Scientist: The target is a thermonuclease family protein from Chryseobacterium, possibly just one domain of it.

Target sequence: MLFLLPISLMAQNSAKVIGIKDGDTILVLLSDKSQKTLRLAEVDCPESGQPFGKNAKQYTSDQVFGKTIKFIQTDVDRYGRTIAKVYYGNEKYLSEEIIRAGLGW

Starting binder: DRDYKRLHKESDEFVDRVQEKRRKGEPGKNEERIQRYYRRAFRFFRRRDYRLALRYLNRALKLLD

Modelled complex:
């Protein structure tokens, strides 16, 4: 019985984080020089103009700003935003780290 | 709302003080208590109970002193 490898792991995209819009929203630069806004999957953070928004935004910045990350698009929301799982460092899942830090839900 | 505006101002202050302690390299045992108060404040904020959110955020700020 042949076990198929998950194709999504083979299709991970690399991008440089060039902006943090909110704790759960980042701007990345792709290798073709295009920019993409990623909404993090599986987490919500306060907006940067709300209470606790700066806390969440600062945490996400500390974790990923200026780094090359890997992402997997999981959806597009009804507003046209790319929803993605973001991985950085050795096997860190950004959405999970934000929740562990108590800065998202 | 006056409590909402205070909460915004004080949560920003919390970020600033945490970053300052990080620069000084102070890994205190109070960090667990501070995070518990902060998480409680955040939980009440999500429930729109801004007065209770402020109470717990002020406790977290006091432990940073």
């Amino acid at each position: 019985m042949l076990f198929l490898l998950p194709i999504s792991l083979m299709a991970q995209n690399s991008a440089k984080v060039i902006g943090i819009k909110d704790g759960d929203t980042i701007l990345v630069l792709l290798s073709d020089k295009s920019q993409k806004t990623l909404r993090l999957a599986e987490v919500d953070c306060p907006e940067s103009g709300q209470p606790f928004g700066k806390n969440a935004k600062q945490y996400t910045s500390d974790q990923v700003f200026g780094k090359t990350i890997k992402f997997i698009q999981t959806d597009v929301d009804r507003y046209g935003r790319t929803i993605a799982k973001v991985y950085y460092g050795n096997e860190k899942y950004l959405s999970e780290e934000i929740i562990r830090a108590g800065l998202g839900w | 709302d006056r409590d909402y505006k205070r909460l915004h101002k004080e949560s920003d202050e919390f970020v600033d003080r945490v970053q300052e302690k990080r620069r000084k390299g102070e890994p205190g045992k109070n960090e667990e208590r501070i995070q518990r108060y902060y998480r409680r404040a955040f939980r009440f904020f999500r429930r729109r109970d801004y007065r209770l959110a402020l109470r717990y955020l002020n406790r977290a700020l006091k432990l940073l002193d």

Colleague: Every structure and every effect on binding discussed here is a computed prediction, not a measurement.

Scientist: Can the D12Q variant out-bind the starting design?

Colleague: No, it is predicted to fall far short. Asp12, in the binder's first helix, rests against the target's Lys54, and with glutamine there the binder has no reliable placement. The swap removes a negative charge beside a positive one, which may explain the loss.

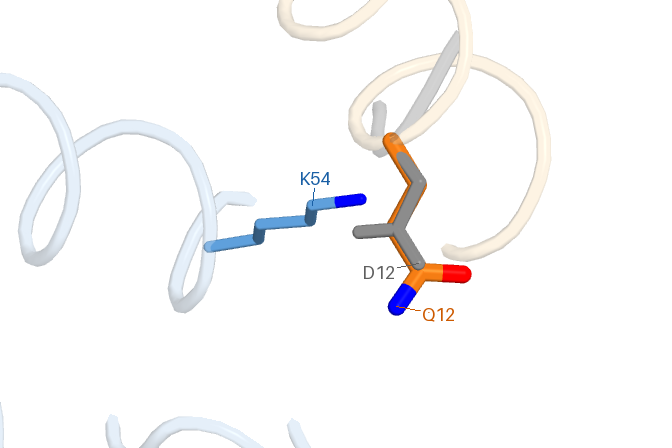
D12Q beside the target's Lys54, with the old side chain in gray, the new one in orange and target residues in blue. The close-ups each come from a single predicted structure, whose polar contacts are dashed; the description keeps to bonds found in a majority of the models.

Scientist: Would L7Y+H8W+R46F outcompete the working design, which is still our starting sequence?

Colleague: No, it would plausibly lose by a wide margin. In the first helix, Leu7 covers the target's Pro51 and Phe52, while His8 lies along Gly49, Gln50 and Pro51. Arg46, in the second helix, meets the target's Trp105. The variant's binding position is uncertain. The larger rings may crowd the target's loop, but no single swap can be blamed.

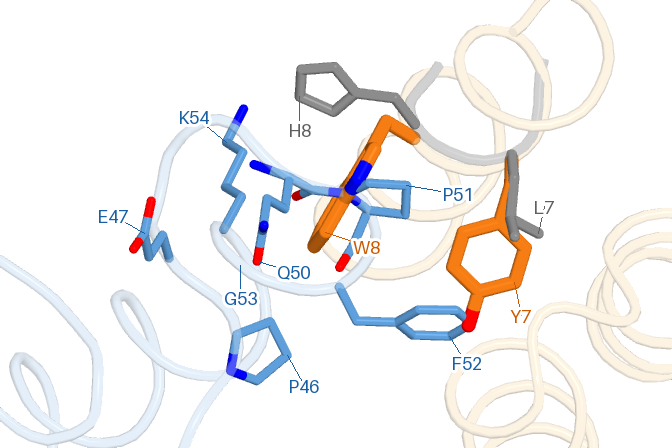
L7Y and H8W, overlaid on the earlier pose, near target residues including Gln50, Pro51 and Phe52.

Scientist: For A41L, which way does binding move?

Colleague: Sharply downward, by prediction. The binder's Ala41 sits in the second helix against the target's Phe52, and with leucine no dependable complex emerges. A larger hydrophobic group might seem a good partner for that ring, but there is probably too little room.

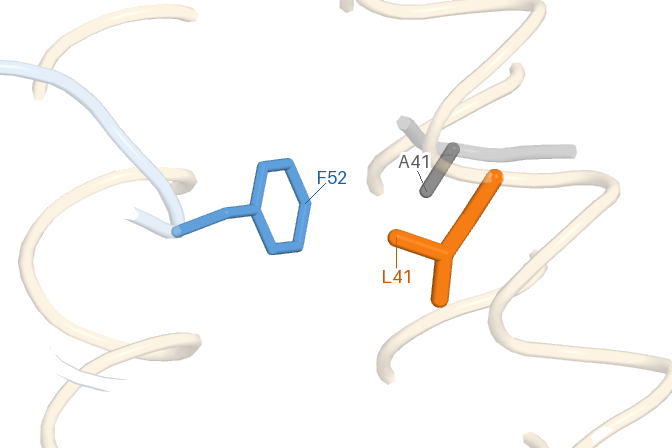
A41L beside the target's Phe52.

Scientist: Should R39K+F42W+R46N go into affinity maturation?

Colleague: No, the combination is expected to undermine binding. All these swaps are in the second helix. Arg39 only grazes the target's Arg100, Ala101 and Gly102, whereas Phe42 nestles among Pro46, Phe52, Leu103, Gly104 and Trp105, and Arg46 also leans on Trp105. The variant cannot be placed with confidence. Tryptophan may be too bulky at 42, though its effect isn't separated from the others.

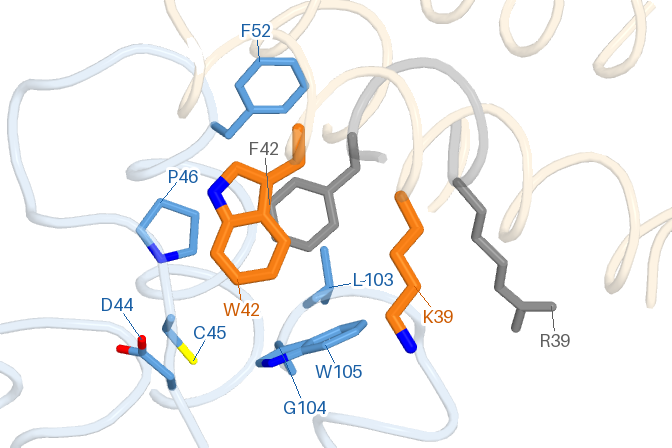
F42W and R39K, with target residues including Pro46, Phe52, Leu103 and Trp105.

Scientist: Can F42Q alone beat the working design?

Colleague: No, its predicted binding is weaker. Glutamine still reaches the target's Phe52 and Trp105 but gives up Pro46, Leu103 and Gly104. The binder's Phe45 also loses touch with Pro46. A flexible, polar side chain seems a poor substitute for a ring in this largely nonpolar patch.

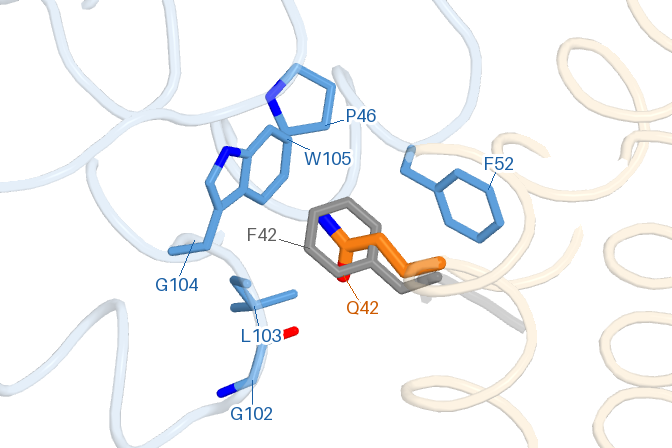
F42Q among the target's Pro46, Phe52 and Gly102 through Trp105.

Scientist: Would L7M win a competition for the target?

Colleague: Plausibly not; the two look evenly matched. Methionine keeps leucine's contact with the target's Pro51 but not with Phe52, and the binder's Phe45 again slips off Pro46. Those contacts appear dispensable here, so Leu7 simply stays.

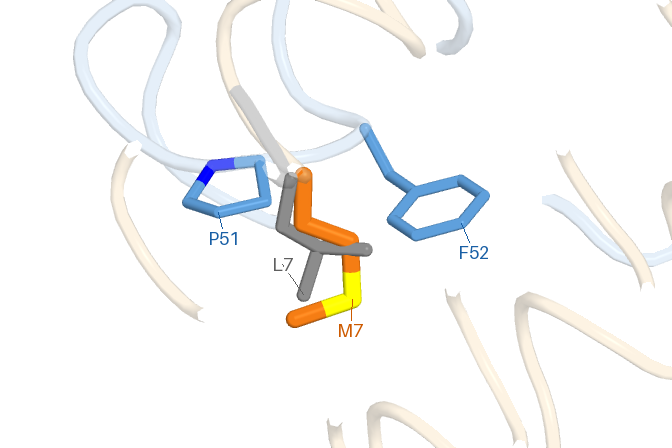
L7M beside the target's Pro51 and Phe52.

Scientist: What is the direction of any change with R39K on its own?

Colleague: Upward: modelled binding improves. Where arginine only brushed the target, lysine hydrogen-bonds to the backbone of Arg100 and settles against Ala101 and Gly102. Its shorter chain and compact amino group may fit that backbone better. R39K joins the working design, and the earlier loss with R39K+F42W+R46N now points toward the other two swaps.

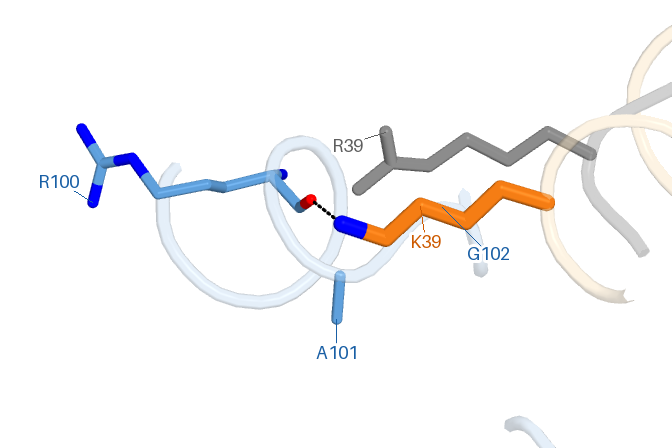
R39K beside the target's Arg100, Ala101 and Gly102.

Scientist: Does F45Y belong in the maturation round?

Colleague: It's optional, as predicted binding seems unaffected. The binder's Phe45, in the second helix, touches the target's Pro46, Pro51 and Phe52. Tyrosine retains the last two, and its hydroxyl gains no hydrogen bond to the target. Either ring appears to serve, and the working design is unchanged.

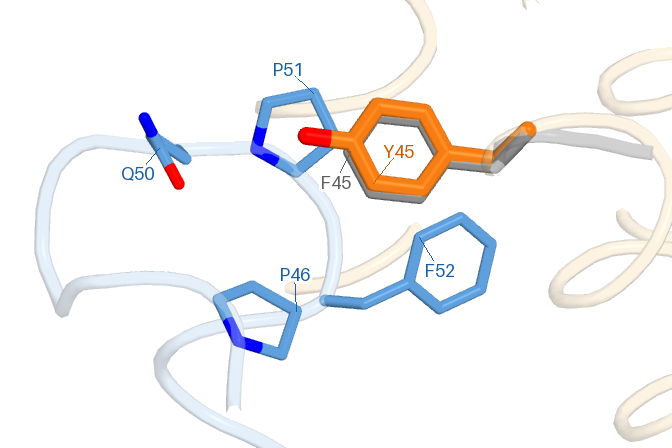
F45Y near the target's Pro46, Gln50, Pro51 and Phe52.

Scientist: Can Y38V+A41S+F45Y out-bind the working design?

Colleague: Yes, it is predicted to. Tyr38, in the second helix, lay against the target's Phe52, Asn55 and Leu103, while valine hardly reaches Phe52. Ser41 now presses on Phe52, which Ala41 only skimmed in the working design, and Tyr45 holds Pro51 and Phe52. In the first helix, Gln19 gains a hydrogen bond to the target's Gln58.

Removing the bulky Tyr38 may let the helices seat better. F45Y was neutral alone, which suggests the other swaps or the combination matter, but neither is isolated. All three are carried forward.

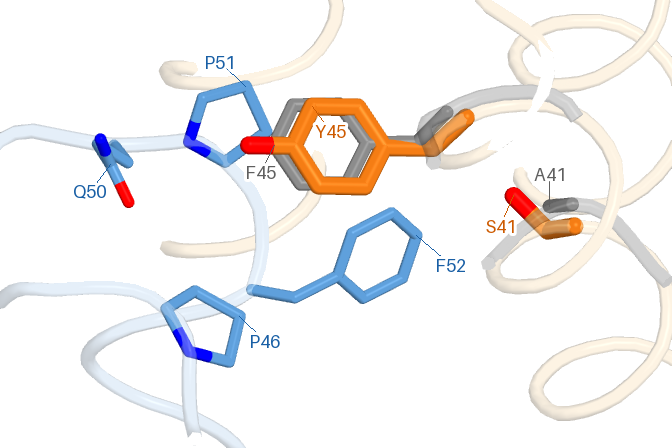
A41S and F45Y near the target's Pro46, Gln50, Pro51 and Phe52.

Scientist: Would D12G outcompete this new working design?

Colleague: No, it would plausibly lose. Asp12 rests on the target's Lys54, whereas glycine makes only glancing contact with Lys54 and Asn55. Glycine also tends to destabilize helices. Since glutamine fares poorly too, the shared loss of negative charge is a reasonable suspect.

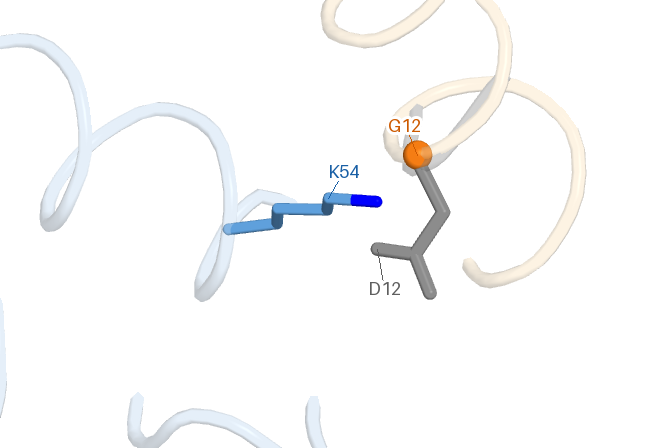
D12G beside the target's Lys54.

Scientist: Which way does Y4R+F42I+Y45F take binding?

Colleague: Steeply downward in the predictions. Tyr4, in the first helix, lies on the target's Pro51, but arginine finds no lasting partner. Ile42 keeps Pro46, Phe52 and Trp105 while losing Gly102 through Gly104. Phe45 shifts from Pro51 and Phe52 to Gln50 and Pro51, and Leu57 in the third helix comes onto Phe52. The rings lost at 4 and 42 are the likelier causes, since position 45 tolerated either residue earlier.

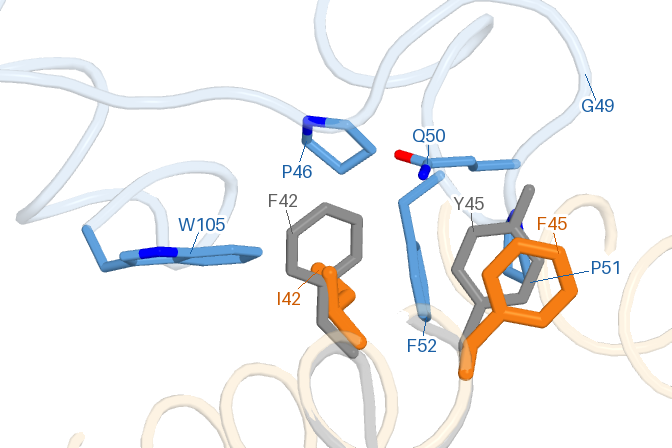
F42I and Y45F, with the old binder overlaid on the new pose, near target residues including Pro46, Pro51, Phe52 and Trp105.

Scientist: Should F14D+D16H+S41D advance to maturation?

Colleague: No, it is expected to damage binding badly. In the first helix, Phe14 scarcely meets the target's Asn55, and Asp16 forms a salt bridge with Lys54. Ser41 abuts Phe52. The variant has no trustworthy bound arrangement. Removing the acid at 16, placing a charge against Phe52, or disturbing the binder's fold at 14 could each contribute.

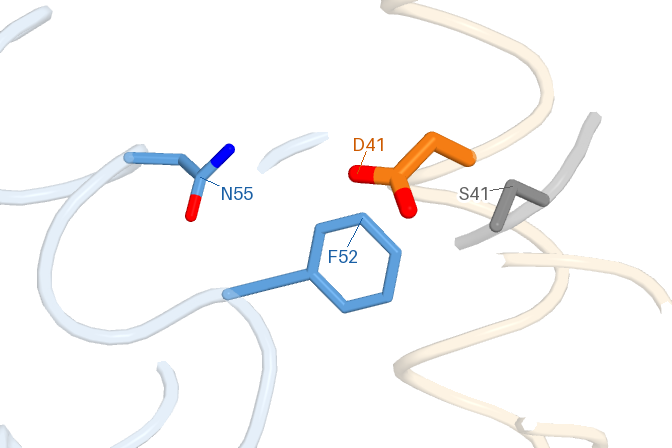
S41D, overlaid on the earlier pose, near the target's Phe52 and Asn55.

Scientist: Can Q35R bind better than the working design?

Colleague: No, the prediction is a tie. Neither glutamine nor arginine at this second-helix position makes persistent contact with the target, so the added charge apparently has little to act on. Gln35 remains.

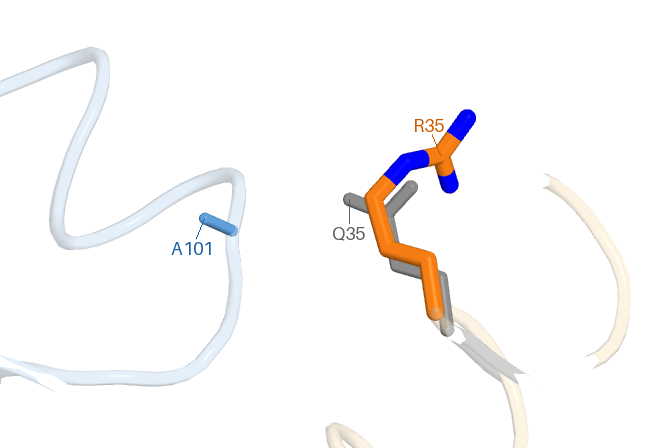
Q35R with the target's Ala101.

Scientist: Would Y4F+S41E+F42M outcompete the working design?

Colleague: No, it would plausibly lose heavily. The swaps alter Tyr4 on the target's Pro51, Ser41 on Phe52, and Phe42 in the patch around Trp105, and the resulting complex is too uncertain to read. Glutamate adds both bulk and charge at a seemingly cramped position, while methionine removes the ring at 42. Their separate effects are unknown.

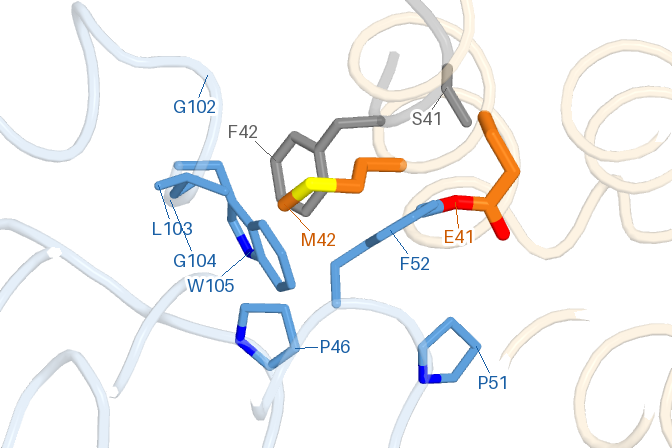
S41E and F42M near the target's Pro46, Pro51, Phe52 and Gly102 through Trp105.

Scientist: In which direction does K39H+F42L+Y45R shift binding?

Colleague: Downward, with a large predicted loss. His39 trades lysine's hydrogen bond to the target's Arg100 for bonds to the backbone of Ala101 and Gly102. Arg45 touches Pro46 and Phe52 and hydrogen-bonds to Gln50 and the Pro51 backbone, and the binder's Leu57 reaches Phe52. But Leu42 keeps only Phe52 and Leu103 from phenylalanine's broad footprint. The new polar contacts may not compensate for the lost aromatic packing.

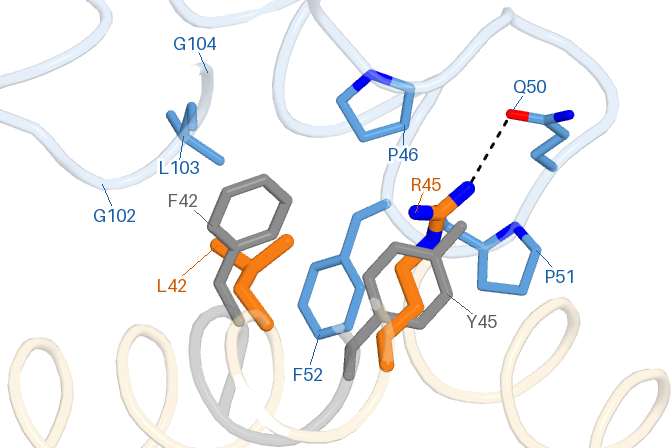
F42L and Y45R near target residues including Pro46, Gln50, Pro51, Phe52 and Leu103.

Scientist: Is S11T worth including in maturation?

Colleague: It's optional; computed binding is about the same. Like serine at this first-helix position, threonine lies against the target's Phe52 and hydrogen-bonds to its backbone, probably through the hydroxyl they share. An added bond from the binder's backbone to Asn55 brings no evident benefit, so Ser11 stays.

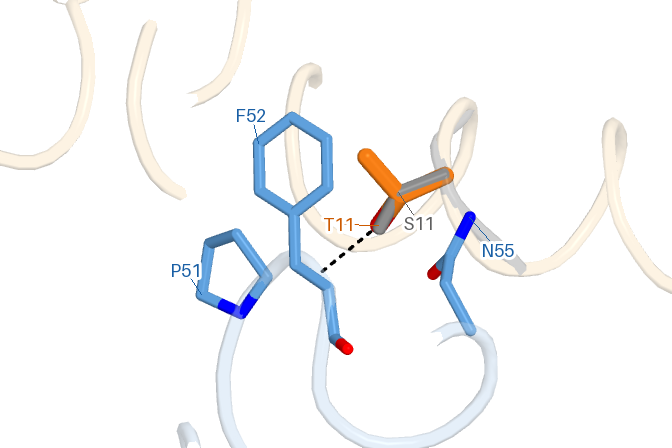
S11T near the target's Pro51, Phe52 and Asn55.

Scientist: Which design comes out best overall?

Colleague: The one carrying Y38V+R39K+A41S+F45Y. It is predicted to bind far better than the starting design, with a confidently modelled interface.

Final binder: DRDYKRLHKESDEFVDRVQEKRRKGEPGKNEERIQRYVKRSFRFYRRRDYRLALRYLNRALKLLD

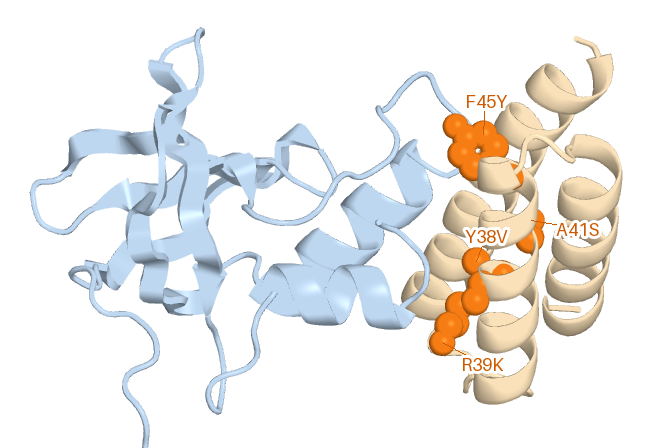
The whole final complex, with the target in pale blue, the binder in pale orange and side chains that differ from the start as orange spheres.

Scientist: So what does this target want from a binder?

Colleague: The predictions favor close packing around the target's Pro51 and Phe52, supplied by the binder's Tyr4, Leu7, His8, a small hydroxyl residue at 11, and phenylalanine or tyrosine at 45. They favor phenylalanine at 42, spanning Pro46, Phe52 and Gly102 through Trp105; every variant replacing it fares worse, though only glutamine was tried alone.

Around that core, they favor lysine at 39 for the backbone of the target's Arg100, and Asp12 and Asp16 beside its Lys54. The binder's Gln19 and Arg22 pair with Gln58 and Asp62, although neither was varied. Position 41 seems to need a small residue, with serine doing well alongside Val38 and Tyr45.

The predictions argue against bulk or acids at 41, removing the acids near Lys54, enlarging 7 and 8 together, and trading aromatic packing for extra hydrogen bonds.